# Mutating a minibinder against a DUF2218 domain-containing protein from Alphaproteobacteria

Target sequence: MGSTISKHVSEAIVRTEKAGRYLQQLSKHFGHKVPVQGDERQCHIGFPMGACTLEAEPGSNTLTLRLTAATAKDVGRLEEIVGGHLVRFAFREDLRVDWNSIGKA

Starting binder: PADDFDVDEEYARVQDALAERFIKRYERRNGGPITLEAFERIFHKIQRFMRAFARYLERVERRRLRARLQ

Structure prediction before any mutation:
């Protein structure tokens, strides 16, 4: 009896003129360790405990980060990893990465 | 841009290069692929240097701006 695989989803929408730059920085940095696929608009990062999708629509000044994992603990771990890297890369800005749970808690 | 000094570009370039060097060193020493936990530790280890480097880059930017305004 395999019922629906439970997934926990968390999303952050960050306003910045450098959204595309940060997407590329995150993609390149994590690509040293984990699989990364995509382009300058959208990329997918495959972590051992879940996944991260980044979107940077041209002209939107918005970087959208979406995390998925099987447990809330793993989503929280990914929030710390991805958010922490973004804040460090954005050293000239005072970015706040506010994560919002979407779907089941 | 290609011709101008870009603090964000230089920061990103050095961050990536430094992380890569530490990852390669880790893998040589440990005889295997870096773990995600070790990858995170390397990132945090280099942040003290990267913070100091960022301050240096911003000083360089200010000096270049002043030189252009004269």
């Amino acid at each position: 009896m395999g019922s629906t695989i439970s997934k926990h989803v968390s999303e952050a929408i960050v306003r910045t003129e450098k959204a595309g730059r940060y997407l590329q920085q995150l993609s390149k940095h994590f690509g040293h360790k984990v699989p990364v696929q995509g382009d300058e608009r959208q990329c997918h990062i495959g972590f051992p405990m879940g996944a991260c999708t980044l979107e940077a629509e041209p002209g939107s000044n918005t970087l959208t980060l979406r995390l998925t994992a099987a447990t809330a603990k793993d989503v929280g771990r990914l929030e710390e990893i991805v958010g922490g890297h973004l804040v460090r890369f954005a050293f000239r800005e005072d970015l706040r990465v506010d994560w919002n749970s979407i779907g089941k808690a | 841009p290609a011709d101008d000094f870009d603090v964000d570009e230089e920061y990103a370039r050095v961050q990536d290069a430094l992380a890569e060097r530490f990852i390669k060193r880790y893998e040589r020493r440990n005889g295997g692929p870096i773990t995600l936990e070790a990858f995170e530790r390397i990132f945090h280890k280099i942040q003290r240097f990267m913070r100091a480097f960022a301050r240096y880059l911003e000083r360089v930017e200010r000096r270049r701006l002043r030189a252009r305004l004269q």

All structures and binding effects here are computed rather than measured, so they may be mistaken.

## F39N

The thing to know about F39N is that it weakens the predicted interaction. In the starting binder, our template, Phe39 on helix 2 rests against the target's His29, Phe30 and Lys33. Asn only grazes His29 and Lys33, probably being too small and polar to replace the ring. The template stays.

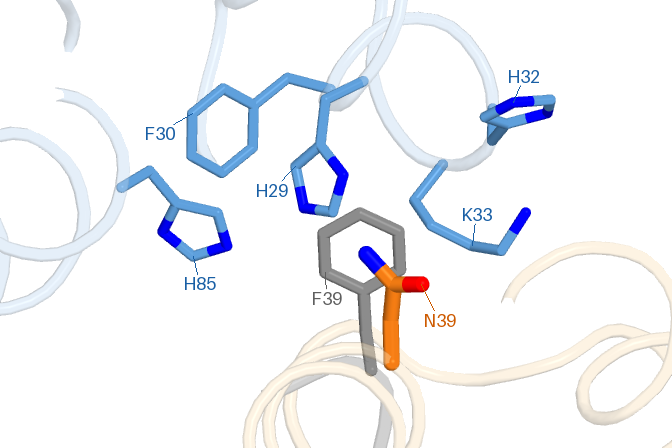
F39N near target His29, Phe30 and Lys33, with the old side chain gray, the new one orange and target residues blue. Throughout, dashed lines are the polar contacts of just the one model drawn; some don't hold up in repeat predictions, and the text doesn't count them.

## E58W

The E58W change hurts predicted binding badly. Glu58 on helix 2 forms a salt bridge with the target's Arg92. Trp lies against Arg92 and neighboring Phe91 but cannot pair charges, and the binder's Glu9 and Asp16 lose their salt bridges too. Added surface seems a poor trade for the acid.

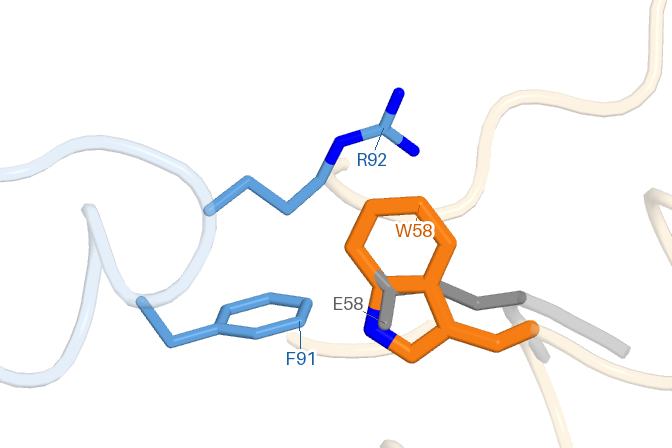
E58W beside target Phe91 and Arg92.

## Q47E

With Q47E, the binder is predicted to bind more weakly than the template. Gln47 on helix 2 lies along the target's Arg88. You might expect Glu to make a salt bridge, but it hardly reaches the arginine, and the binder's Phe43 loses touch with Arg88 as well.

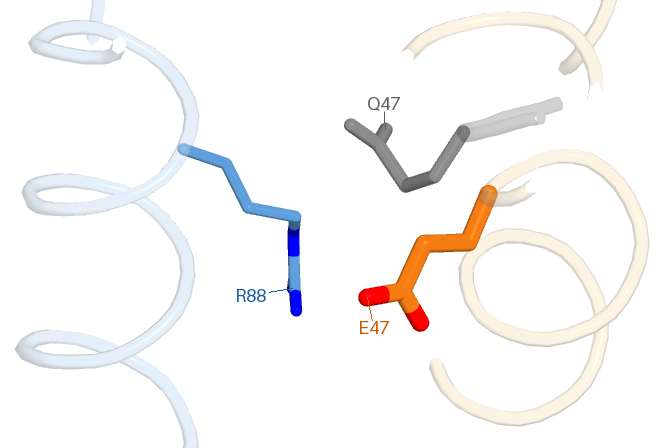
Q47E next to target Arg88.

## Y11G

Predicted binding strength for Y11G is far lower than for the template. Tyr11 on helix 1 leans against the target's Phe91, whereas the Gly design cannot be placed reliably on the target. Gly removes the aromatic contact and tends to destabilize helices, and either could be responsible.

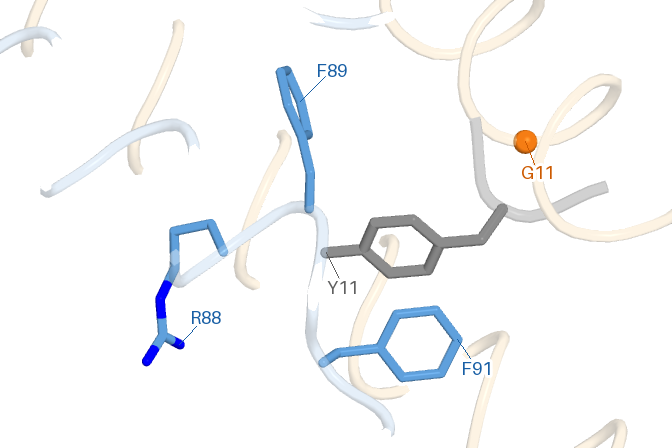
Y11G, laid onto the template's pose, with target Arg88, Phe89 and Phe91.

## D8P + F43W

D8P + F43W greatly weakens the modelled interaction. Asp8 on helix 1 pairs with the target's Lys18 and touches Arg21, while Phe43 on helix 2 nestles among target His29, His85, Arg88 and Phe89. The double mutant has no dependable binding position. Pro could disturb the helix and Trp could crowd the site, but we cannot separate their effects.

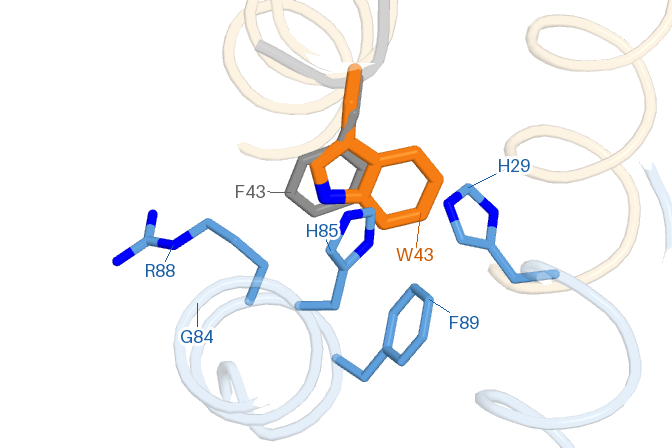
F43W, laid onto the template's pose, among target His29, His85, Arg88 and Phe89.

## Y11F + F39W

The Y11F + F39W change is very damaging to predicted binding. Both mutations keep an aromatic ring, at position 11 by the target's Phe91 and at 39 by its His29, Phe30 and Lys33, yet the modelled placement becomes uncertain. The lost hydroxyl, the larger ring or both may be to blame.

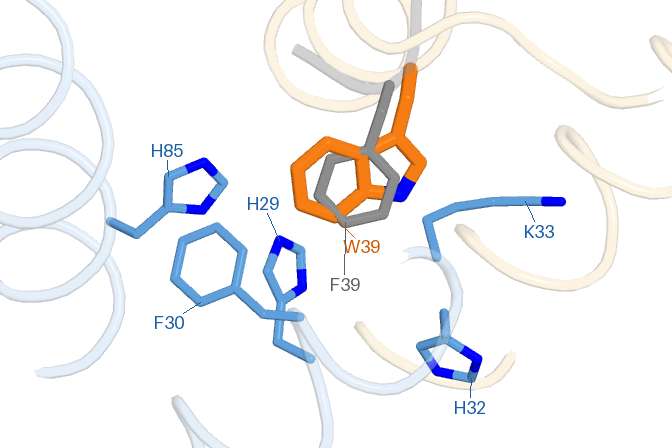
F39W near target His29, Phe30 and Lys33.

## A19M

The A19M binder is predicted to bind more strongly than the template. Ala19 on helix 1 only just reaches the target's His29, while Met settles against it. The longer, flexible side chain plausibly fills empty space beside the ring. A19M joins the template.

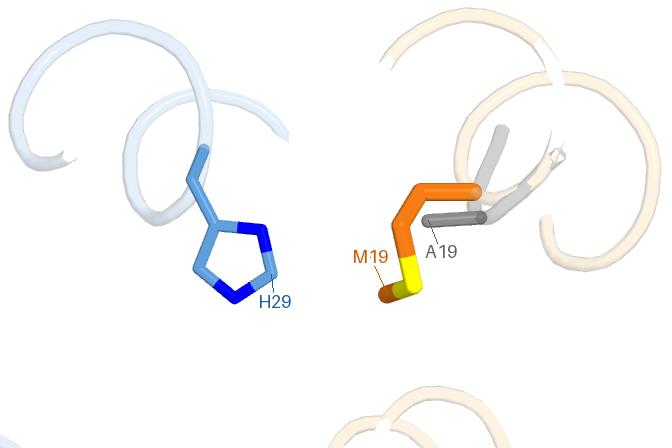
A19M beside target His29.

## D8E

Computed binding strength for D8E seems about level with the template. Asp8 pairs with the target's Lys18 and touches Arg21. Glu forms salt bridges with both and also reaches target Phe91 and Arg92. The extra contacts bring no clear gain, perhaps because a longer side chain costs more to immobilize. Asp stays.

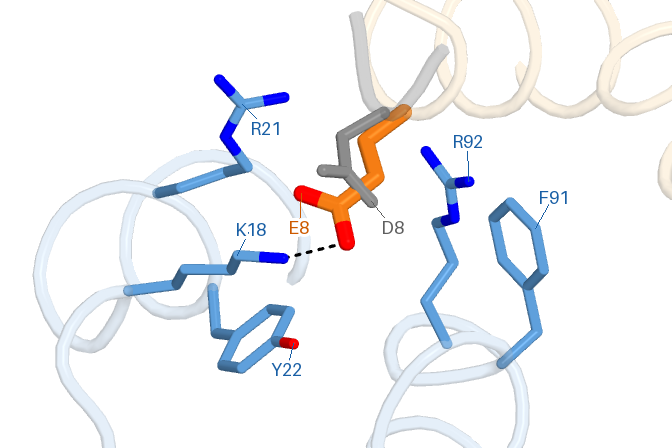
D8E with target Lys18, Arg21, Phe91 and Arg92.

## I34K

I34K weakens the predicted interaction. Ile34, in the loop between the binder's helices, makes a backbone hydrogen bond to the target's Lys33. With Lys here, contact is faint and the binder's Pro33 makes a backbone bond to that residue instead. Two nearby positive charges may shift the loop, and new contacts from the binder's Leu36 do not compensate.

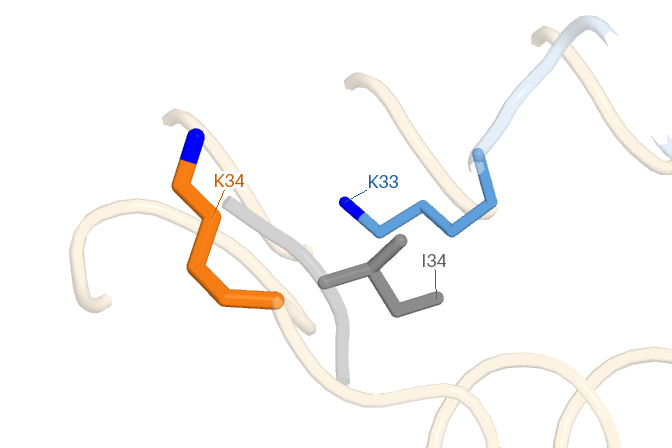
I34K next to target Lys33.

## A12F

The A12F change helps predicted binding. Ala12 on helix 1 touches only the target's Gln25, whereas Phe extends to Arg21, Tyr22 and Phe89 as well. Covering this partly aromatic patch likely outweighs the contacts lost elsewhere, including the salt bridge from the binder's Asp6. The binder's Asp16 also switches its hydrogen bond from target His32 to Gln25. A12F joins the template.

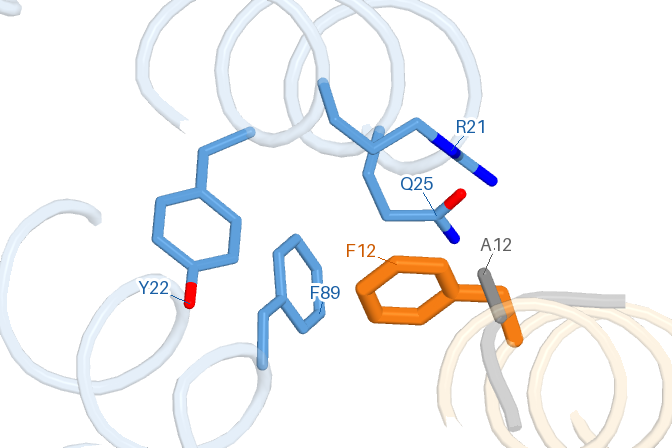
A12F among target Arg21, Tyr22, Gln25 and Phe89.

## Q15N + E40L

With Q15N + E40L, the binder is expected to bind more strongly than the template. On helix 1, Asn15 keeps Gln's contact with the target's Phe89 and adds a hydrogen bond to His29. On helix 2, Leu40 gives up Glu's hydrogen bond to target His85 but offers Ile81 a nonpolar partner.

Elsewhere, the binder's Asp6 and Asp8 gain salt bridges with target Arg21, and its Tyr11 trades a hydrogen bond to the backbone of target Arg88 for contact with Phe89. This design alone cannot apportion the credit. Both mutations join the template.

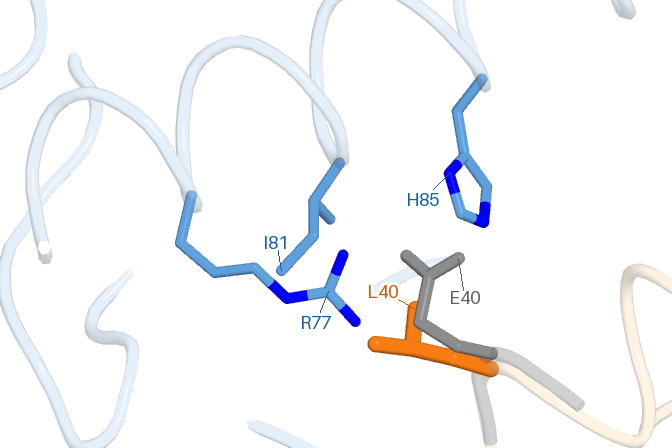
E40L near target Arg77, Ile81 and His85.

## Y11N + F12L

Predicted binding strength for Y11N + F12L falls far below the template's. The binder's Tyr11 covers target Phe89 and Phe91, and its Phe12 covers Tyr22, Gln25 and Phe89. With both rings gone, no convincing complex emerges. That suggests the patch favors aromatics, without showing which loss matters more.

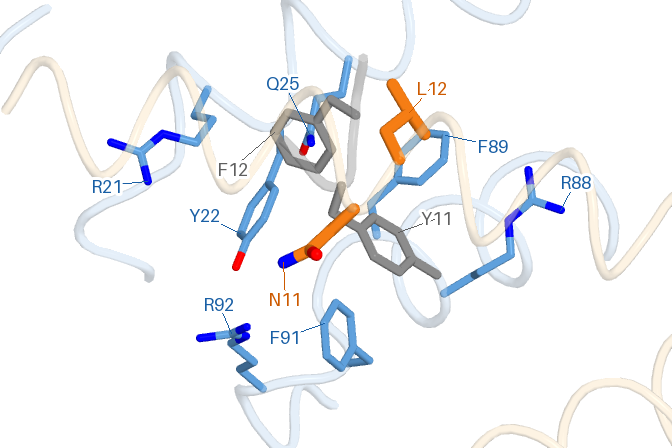
Y11N + F12L with target Tyr22, Gln25, Phe89 and Phe91.

## F12H

F12H sharply weakens the modelled interaction. Like Phe, His touches the target's Gln25 and Phe89, and it adds a hydrogen bond to the Phe89 backbone. However, it loses target Tyr22, and the binder's Tyr11 slips off Phe89. The smaller, more polar ring probably covers this surface less well.

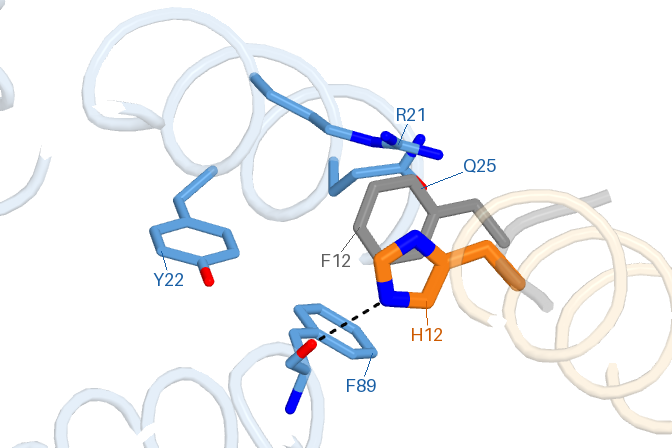
F12H among target Arg21, Tyr22, Gln25 and Phe89.

## D6T

The D6T change hurts predicted binding severely. Asp6, in the loop before helix 1, forms a salt bridge with the target's Arg21. Thr makes no lasting target contact, and the binder's Asp8 loses its bridge to Arg21 too. The two acids appear to work together in this template.

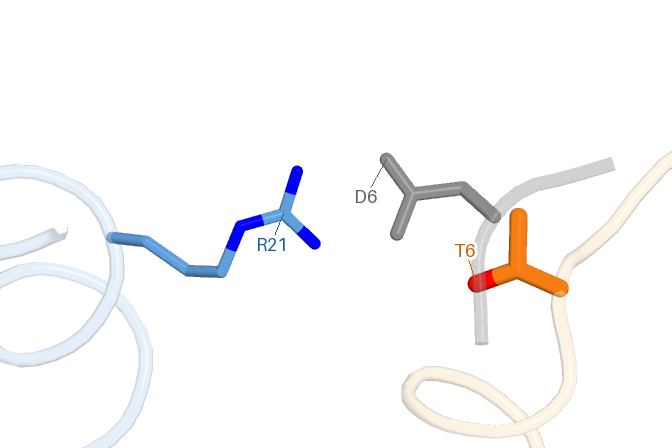
D6T near target Arg21.

## N15V

The N15V binder is predicted to bind about as strongly as the template. Val keeps Asn's contact with the target's Phe89 and drops the hydrogen bond to His29. That bond therefore looks dispensable, or else Val's nonpolar surface makes up for it. Asn stays.

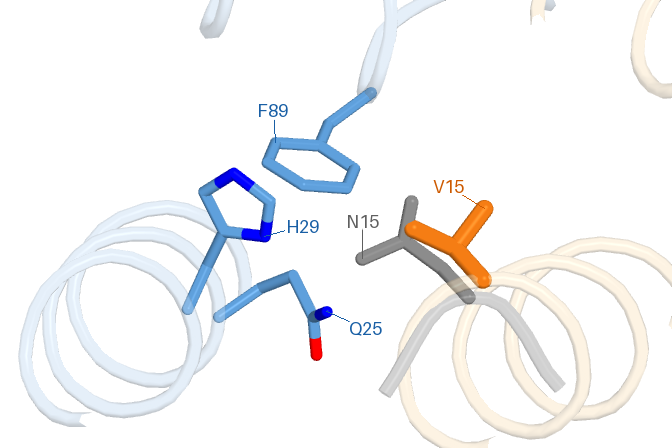
N15V with target Gln25, His29 and Phe89.

## F12Y

Computed binding strength for F12Y seems level with the template. Tyr keeps the target's Gln25 and Phe89, exchanges Tyr22 for Arg21, and hydrogen bonds to the Phe89 backbone.

Like His, it loses Tyr22 and leaves the binder's Tyr11 out of touch with Phe89, so those losses alone cannot explain the His result. Ring size and hydrophobicity are likelier reasons. Phe stays.

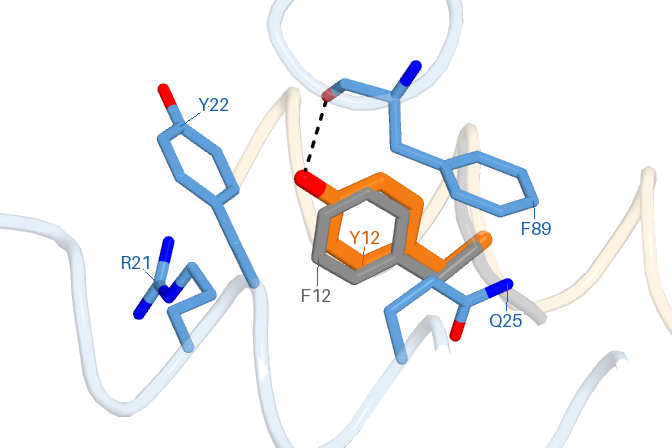
F12Y among target Arg21, Tyr22, Gln25 and Phe89.

## L40F

L40F leaves the predicted interaction essentially unchanged. Leu40 touches the target's Ile81 and Phe reaches His85 as well, while the binder's Leu36 loses contact with target Met49. The site seems to accept either hydrophobic side chain without rewarding extra bulk. Leu stays.

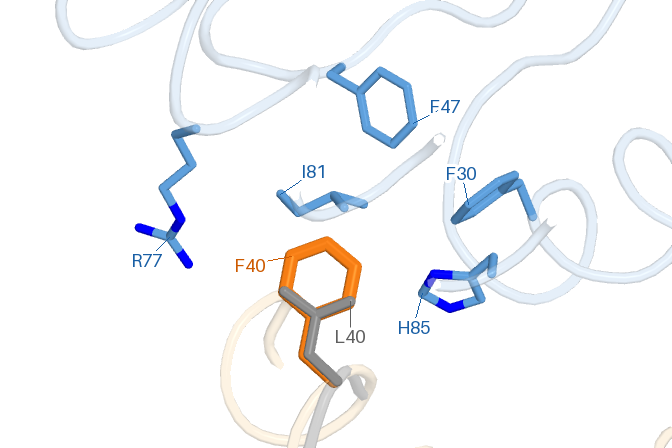
L40F near target Phe47, Ile81 and His85.

## The best design and what this target favors

The best design carries A12F + Q15N + A19M + E40L. It is predicted to bind far more strongly than the starting binder, with a confidently modelled interface.

Final binder: PADDFDVDEEYFRVNDALMERFIKRYERRNGGPITLEAFLRIFHKIQRFMRAFARYLERVERRRLRARLQ

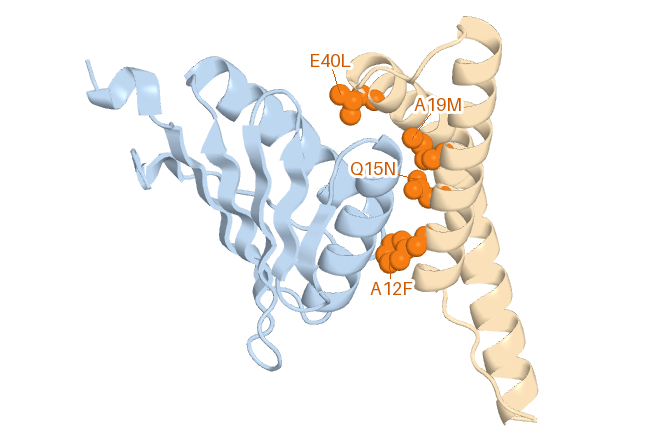
The final complex, with the target pale blue, the binder pale orange and the mutated side chains as orange spheres.

The predictions favor aromatic and other nonpolar side chains over the target's exposed rings. On the binder, keep Tyr11 against target Phe89 and Phe91, Phe or Tyr at 12 by Gln25 and Phe89, Met19 against His29, and Phe39 by His29, Phe30 and Lys33. The binder's Phe43 also makes broad contact, though it is never mutated alone.

They also favor acids facing particular basic residues: binder Asp6 by target Arg21, Asp or Glu at 8 by Lys18 and Arg21, and Glu58 by Arg92. Binder position 15 accepts Asn or Val, and position 40 accepts Leu or Phe beside target Ile81.

In the binder, the predictions argue against Gly at 11, His at 12, Asn at 39, and removing the charge at 6 or 58. They also disfavor Lys at 34 beside the target's Lys33, and Glu at 47 despite the nearby Arg88. Trp at 39 or 43 is suspect, but appears only alongside another mutation.